# Side-chain replacements in a minibinder for a DUF4494 domain-containing protein

The target is a DUF4494 domain-containing protein from Weeksellaceae.

Target sequence: MSIKGIVFKEISDHLEAQVEELIYIDKDRGQVEKENIVMVPKPAVLIAFMRFEWSDIGNGIKEGKGVVRVRVICENYAESYTGSIDQELALAFFDLNEKVDAALEGLSGTKFSELKKVADEDDLDHNNVIVTVYEYEATITDDTKANCSQMIKVDAEPIVKYVAKENLPERQVNTESDFIVKM

Starting binder sequence: SMAEIIIRKFRELQPGEEDALLKFIKQNAGKVTKKAMRDIFRAYMHLPDPTIRLKDEIIEILKAKN

Modelled complex:
């Protein structure tokens, strides 16, 4: 289990709740570049952690400063239609992008500071799809090695099993369904 | 839950079982929430050989439930 996995899950869960249009949200593994982009279910969001710089801040706690990159991936229907449909499709993906940014700007979690957008751009290297790139500065706190891990007051057991008291029930669908996040 | 069953079937999917999986999803689409649909697409993207056909058919099945 990694601290970035916790941050990813919190961001992903928030996007699922806030942006109903998204049908696929995942860690960016380069699947757009390595796989045919047509295979990616769309509309989608892919999340990557870019160049985090870590420092010790005392008591076994580390602080990482870096960028969370979010790629919003949409179908491009403009080539299939002419006229009014192109304008409607253009407005629809702007609306989606605005919803994604609105969900993420200022978002904080248990292990990360408020996200602050520092860049956006269109990714023009992908035919037949619209790829928008947002970059958010973030500070991540890694306290997994702090003394609180001693758990002397509880029947603390293998953390993987009790990561929630996380009781992997609903979001993670009460099986080993968080295998996608596989710890 | 039904979503957990479908995700397990993706994890265990063997070549040639795609039609059976699609039929199962179609028969049980009414038991799949929108949240669970996203988990299903993550499972699809983790297949060793995901196909465009499989993606398109899953979308069509779950979109019809909309």
């Amino acid at each position: 289990m990694s601290i970035k996995g916790i941050v990813f899950k919190e961001i992903s869960d928030h996007l699922e709740a806030q942006v109903e249009e998204l049908i696929y949200i995942d860690k960016d593994r380069g699947q757009v570049e390595k796989e045919n982009i047509v295979m990616v279910p769309k509309p989608a969001v892919l999340i990557a952690f870019m160049r985090f710089e870590w420092s010790d801040i005392g008591n076994g706690i580390k602080e990482g400063k870096g960028v969370v990159r979010v790629r919003v991936i949409c179908e491009n229907y403009a080539e299939s239609y002419t006229g009014s449909i192109d304008q409607e499709l253009a407005l629809a993906f702007f609306d989606l992008n605005e919803k994604v940014d609105a969900a993420l700007e200022g978002l904080s979690g248990t292990k990360f500071s408020e996200l602050k957008k520092v860049a956006d751009e269109d990714d023009l290297d992908h035919n037949n799809v619209i790829v928008t790139v947002y970059e958010y500065e973030a500070t991540i706190t890694d306290d997994t090695k702090a003394n609180c891990s001693q758990m002397i007051k509880v029947d603390a057991e293998p953390i993987v099993k009790y990561v929630a008291k996380e009781n992997l029930p609903e979001r993670q669908v009460n099986t080993e369904s968080d295998f996608i996040v596989k710890m | 839950s039904m979503a957990e069953i479908i995700i397990r079937k993706f994890r265990e999917l063997q070549p040639g079982e795609e039609d059976a999986l699609l039929k199962f999803i179609k028969q049980n689409a009414g038991k799949v929430t929108k949240k669970a649909m996203r988990d299903i697409f993550r499972a699809y993207m983790h297949l060793p050989d995901p196909t465009i056909r499989l993606k398109d058919e899953i979308i069509e099945i779950l979109k019809a439930k909309n």

All structures and outcomes here are computed predictions, and none has been tested in the laboratory.

Round 1. Problem: Binder I52, in helix 4, rests against target V38 and M39. What does I52L do? Solution: It ranks lower, so the starting binder remains the working design. The variant has no reliable placement on the target. Leucine and isoleucine are the same size, which suggests that shape matters here.

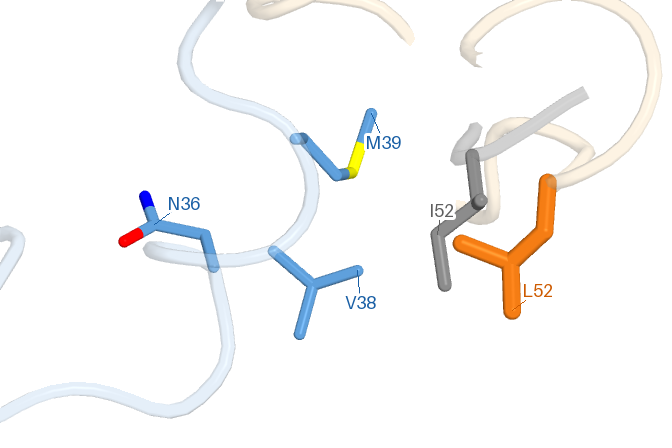
I52L is shown near target N36, V38 and M39, with the old side chain gray, the new one orange and target residues blue. These views use one predicted model apiece and draw its polar contacts as dashes; the text follows the consensus of the predictions, so the two can differ.

Round 2. Problem: Binder R42, in helix 3, forms a salt bridge with target E16, touches Y24 and D26, and hydrogen-bonds to the I25 backbone. How does R42K fare? Solution: It is expected to hurt and is dropped. The binding pose becomes uncertain. Lysine keeps the charge, but probably cannot match arginine's broad, flat, hydrogen-bonding tip.

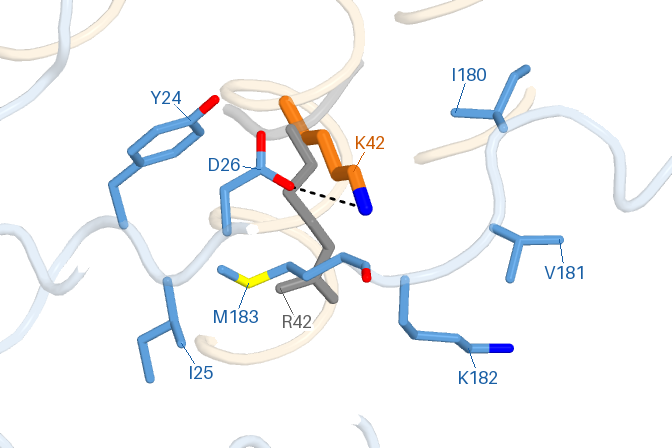
R42K appears beside target residues including Y24, I25 and D26.

Round 3. Problem: Binder R11, in helix 1, has no lasting target contact, while I59, in helix 4, touches target I23. What follows from R11I/I59L? Solution: Computed binding goes down, and neither replacement is kept. No dependable pose emerges to explain why, and the two effects cannot be separated.

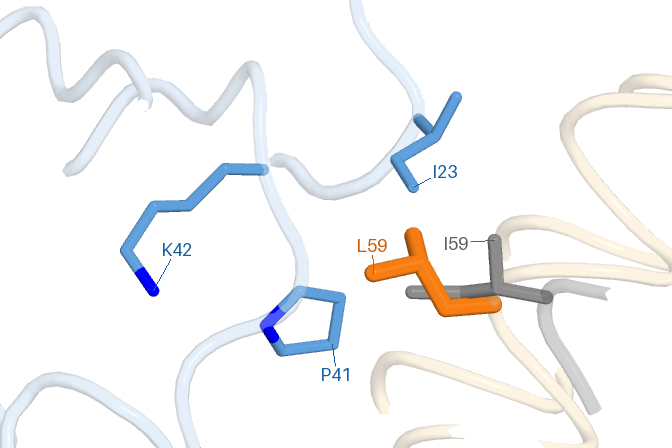
I59L is overlaid on the earlier pose, near target I23, P41 and K42.

Round 4. Problem: R11A/R42D changes the same helix 1 position and the binder arginine that meets target E16, Y24, I25 and D26. Where does it rank? Solution: It falls below the working design, which stands. The complex is uncertain, but a short, negative aspartate plausibly suits acidic target E16 and D26 poorly. R11A may also contribute.

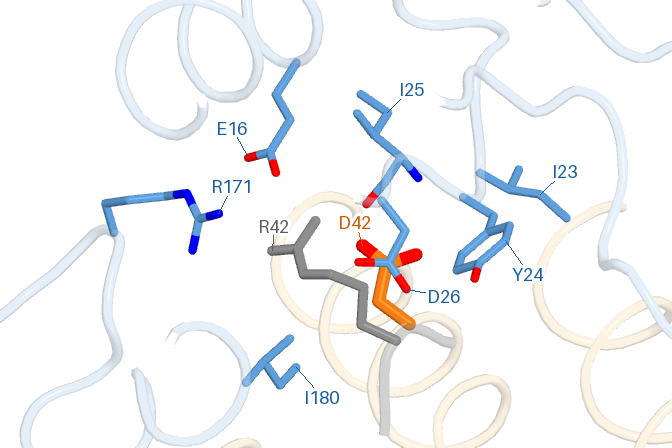
R42D is laid onto the earlier pose, with target residues including E16, Y24, I25 and D26.

Round 5. Problem: Binder M45, in helix 3, lies against target Y24, Q31, V40 and P41. What is the effect of M45V? Solution: It is predicted to weaken binding, so methionine stays. The variant's pose is unresolved. Valine may lack the reach to cover this patch, and it is also less suited to a helix.

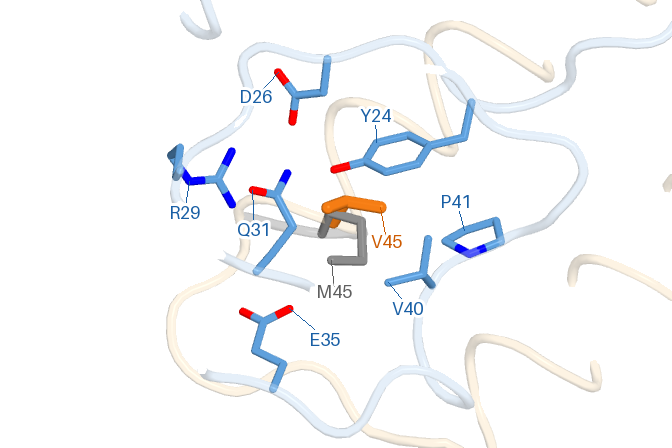
M45V is superimposed on the earlier pose, among target residues including Y24, Q31, V40 and P41.

Round 6. Problem: Binder T51 sits in a loop and only grazes target M39. What comes of T51L? Solution: The variant ranks lower and is set aside. With no trustworthy pose, contacts offer no explanation, though the loop may prefer a small polar residue.

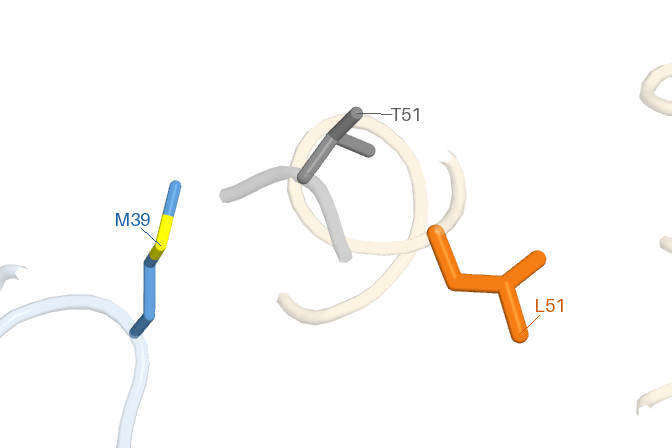
T51L is placed on the earlier pose, beside target M39.

Round 7. Problem: Binder F41, in helix 3, sets its ring against target I23, Y24 and P41. How does F41L compare? Solution: It ranks far higher and becomes the working design. Leucine touches the same residues, but the binder shifts. Binder K35 gains a salt bridge to target E16, binder H46 a hydrogen bond to target D26, and binder K63 a contact with target I23. Meanwhile, binder M37 and R38 leave target I23, and binder M45 leaves target V40. The smaller side chain probably lets helix 3 settle where its polar residues find partners.

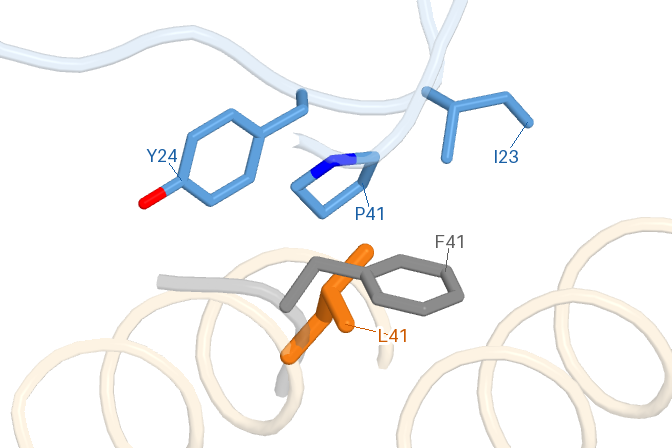
F41L is shown with target I23, Y24 and P41.

Round 8. Problem: Binder I59 now touches target I23 and P41. What happens with I59F? Solution: Computed binding drops sharply, and isoleucine stays. No reliable arrangement is found, perhaps because the rigid ring is too bulky for this space.

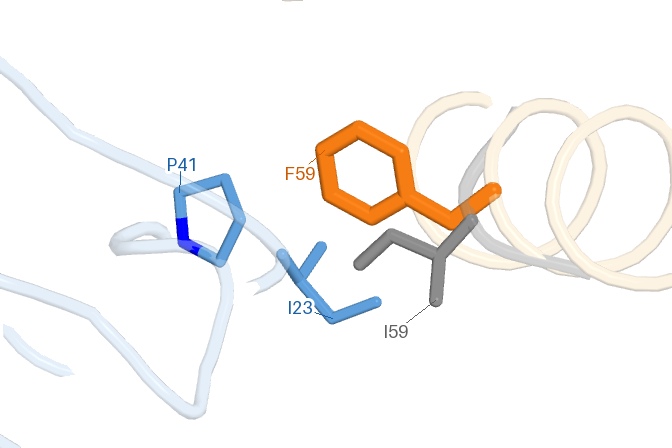
I59F is overlaid on the earlier pose, next to target I23 and P41.

Round 9. Problem: Binder K55, in helix 4, hydrogen-bonds to the backbone of target V38 and lies along M39 and P41. What does K55A do? Solution: It is expected to hurt and is not adopted. Alanine makes no persistent target contact, and binder R38 also loses its salt bridge to target E16. A methyl group cannot donate the hydrogen bond and seems too short to reach this surface.

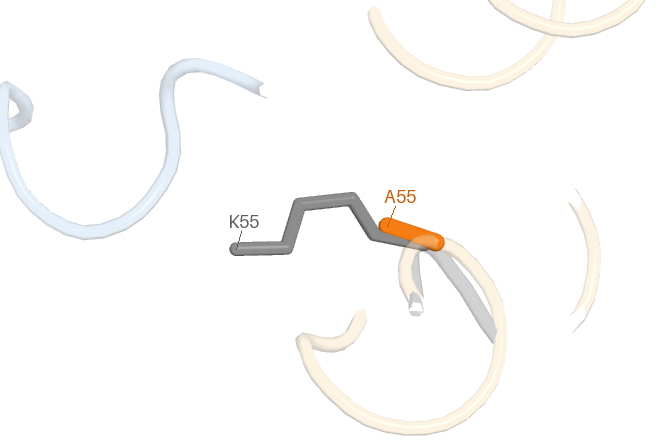
K55A is shown with the old binder laid onto the new pose, and no target residue is near enough to draw.

Round 10. Problem: Binder R38, in helix 3, rests on target E16, pairs with its charge, and hydrogen-bonds to the backbone of E20 and L22. How does R38W fare? Solution: It ranks far lower, leaving the working design unchanged. Its pose is uncertain. Tryptophan has no charge and probably cannot reproduce arginine's hydrogen bonds.

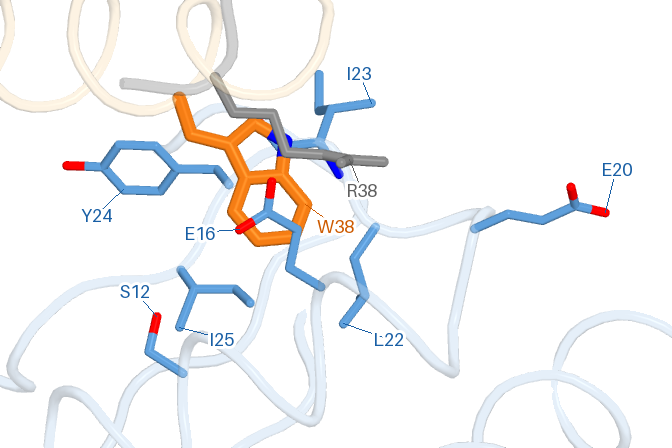
R38W appears among target residues including E16, E20, L22 and I23.

Round 11. Problem: Binder R38 engages target E16, E20 and L22, while binder H46, further along helix 3, touches target D26 and hydrogen-bonds to it and R29. What follows from R38Y/H46Y? Solution: The pair is predicted to weaken binding greatly and is discarded. Binder Y38 spreads over target E16 and L22 through I25, keeping the L22 hydrogen bond but losing the salt bridge and the E20 bond. Binder Y46 retains both hydrogen-bond partners. Among other shifts, binder K35 approaches the like-charged target K9. Given round 10, losing arginine is the likelier cause, although neither replacement is isolated.

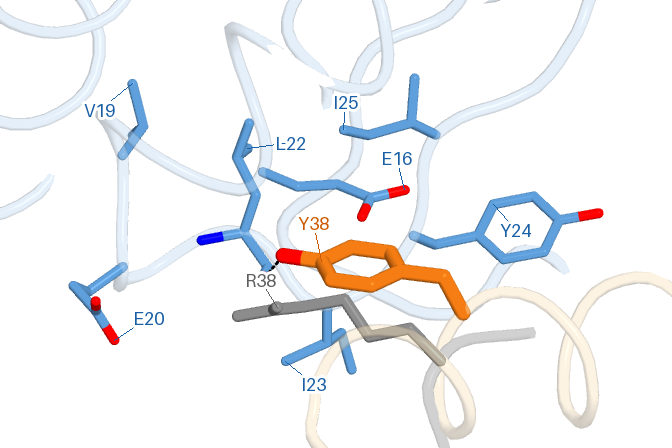
R38Y is shown with target residues including E16, E20, L22, Y24 and I25.

Round 12. Problem: Binder F10, in helix 1, has no consistent target contact, and binder I52 now touches only target M39. Where does F10V/I52F rank? Solution: It ranks higher, and both replacements enter the working design. Binder V10 stays off the interface, while F52 covers target V38 and M39. Binder K55 gains a hydrogen bond to the target M39 backbone, and binder L41 loses touch with target I23. The broad ring plausibly suits this nonpolar patch, but F10V could contribute through the binder's fold.

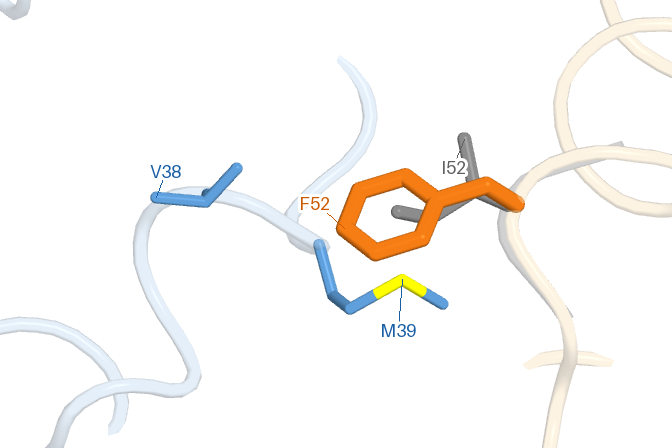
I52F is shown beside target V38 and M39.

Round 13. Problem: Binder I59 still rests against target I23 and P41. What comes of I59K? Solution: It is expected to hurt badly and is rejected. The binder has no dependable placement. A long, charged side chain may be hard to accommodate against these nonpolar residues.

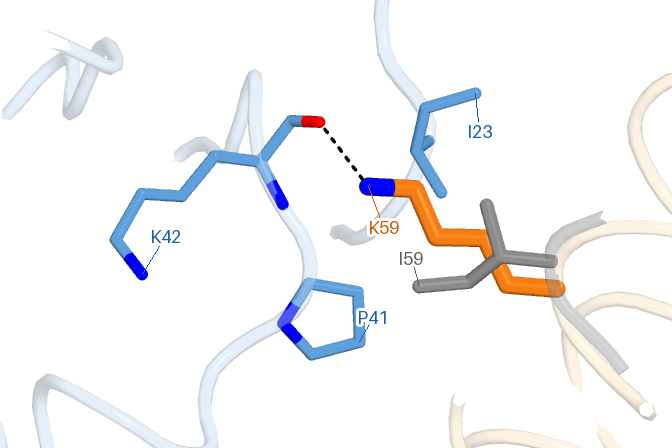
I59K appears with target I23, P41 and K42.

Round 14. Problem: Binder K55 runs along target M39 and P41 and hydrogen-bonds to the M39 backbone. What is the effect of K55E? Solution: Computed binding falls steeply, so lysine remains. Glutamate only brushes target M39. It probably fails because it cannot donate a hydrogen bond to a backbone carbonyl and offers less hydrocarbon for packing.

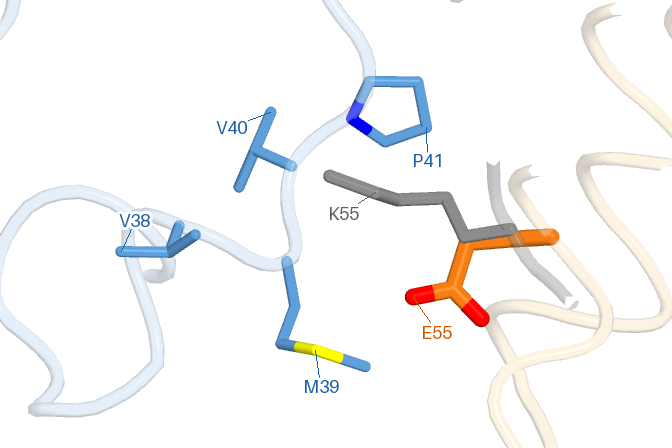
K55E is shown near target V38, M39, V40 and P41.

Round 15. Problem: Binder L41 now contacts target Y24 and P41. How does the binder replacement L41P compare? Solution: It ranks far lower, and leucine is retained. No credible pose emerges. Proline lacks the backbone hydrogen that a helix needs, so it may distort helix 3, which carries much of the interface.

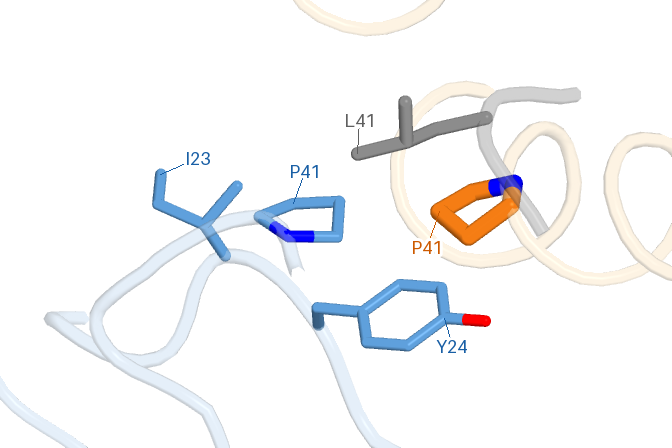
Binder L41P is laid onto the earlier pose, near target I23, Y24 and P41.

Round 16. Problem: Binder M45 touches target Y24, M39 and P41, and binder F52 covers target V38 and M39. What does M45Q/F52L do? Solution: It is predicted to weaken binding, and neither replacement carries forward. Binder Q45 still meets target Y24 and P41 but trades packing against M39 for a hydrogen bond to its backbone, while binder K55 loses its own bond there. Binder L52 keeps the ring's partners. Reduced nonpolar coverage at either position could be responsible.

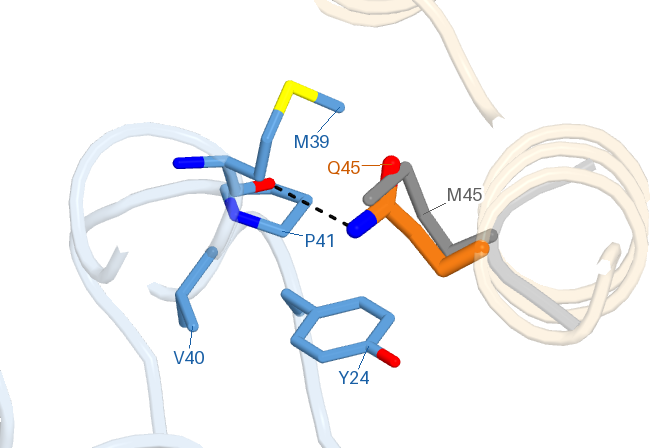
M45Q appears beside target Y24, M39, V40 and P41.

Round 17. Problem: Binder I59 lies against target I23 and P41. What happens with I59S? Solution: Computed binding goes up, and serine joins the working design. It only skims those residues, while binder L41 regains target I23 and binder K55 loses its hydrogen bond to target M39. A small side chain may leave room for its neighbors to settle, which would fit the poorer results with phenylalanine, lysine and, less directly, leucine.

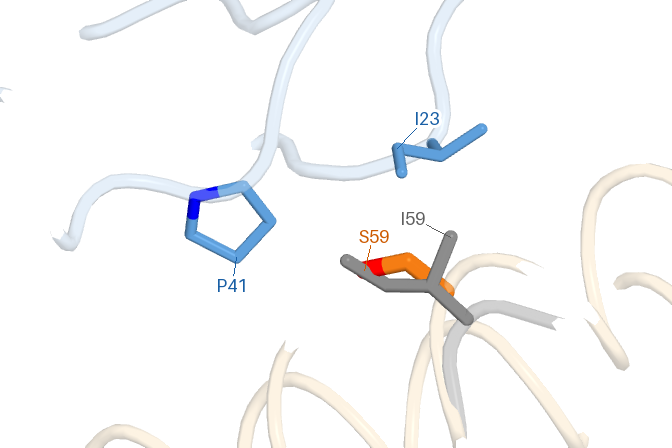
I59S is shown with target I23 and P41.

The best design overall carries F10V/F41L/I52F/I59S and ranks far higher than the start, with a confidently predicted interface.

Final binder sequence: SMAEIIIRKVRELQPGEEDALLKFIKQNAGKVTKKAMRDILRAYMHLPDPTFRLKDEISEILKAKN

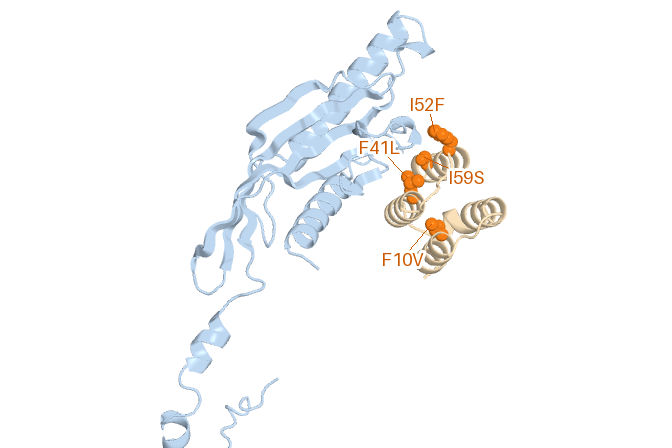
The whole final complex shows the target in pale blue, the binder in pale orange and the side chains that differ from the start as orange spheres.

The predictions favor a binder that covers the target's nonpolar surface with well-sized side chains. Binder position 41 does best with leucine against target I23, Y24 and P41, and position 45 with flexible methionine across target Y24, M39 and P41. Phenylalanine at binder position 52 appears to suit target V38 and M39, though it is tested only alongside F10V. Small serine is favored at binder position 59, while nearby L62 and K63 contact target I23.

Around that surface, the predictions favor hydrogen-bond donors, mostly positively charged. Binder R38 bonds to the target backbone at E20 and L22, binder R42 at I25, and binder K55 at V38, and every variant replacing one of them ranks lower. In support, binder K34 bonds to the target E20 backbone, binder K35 pairs with target D13 and E16, and binder H46 bonds to target D26 and R29. On the binder, the predictions argue against aromatics at 38, phenylalanine or proline at 41, lysine or probably aspartate at 42, valine at 45, leucine at 51 or 52, alanine or glutamate at 55, and bulky or positively charged residues at 59.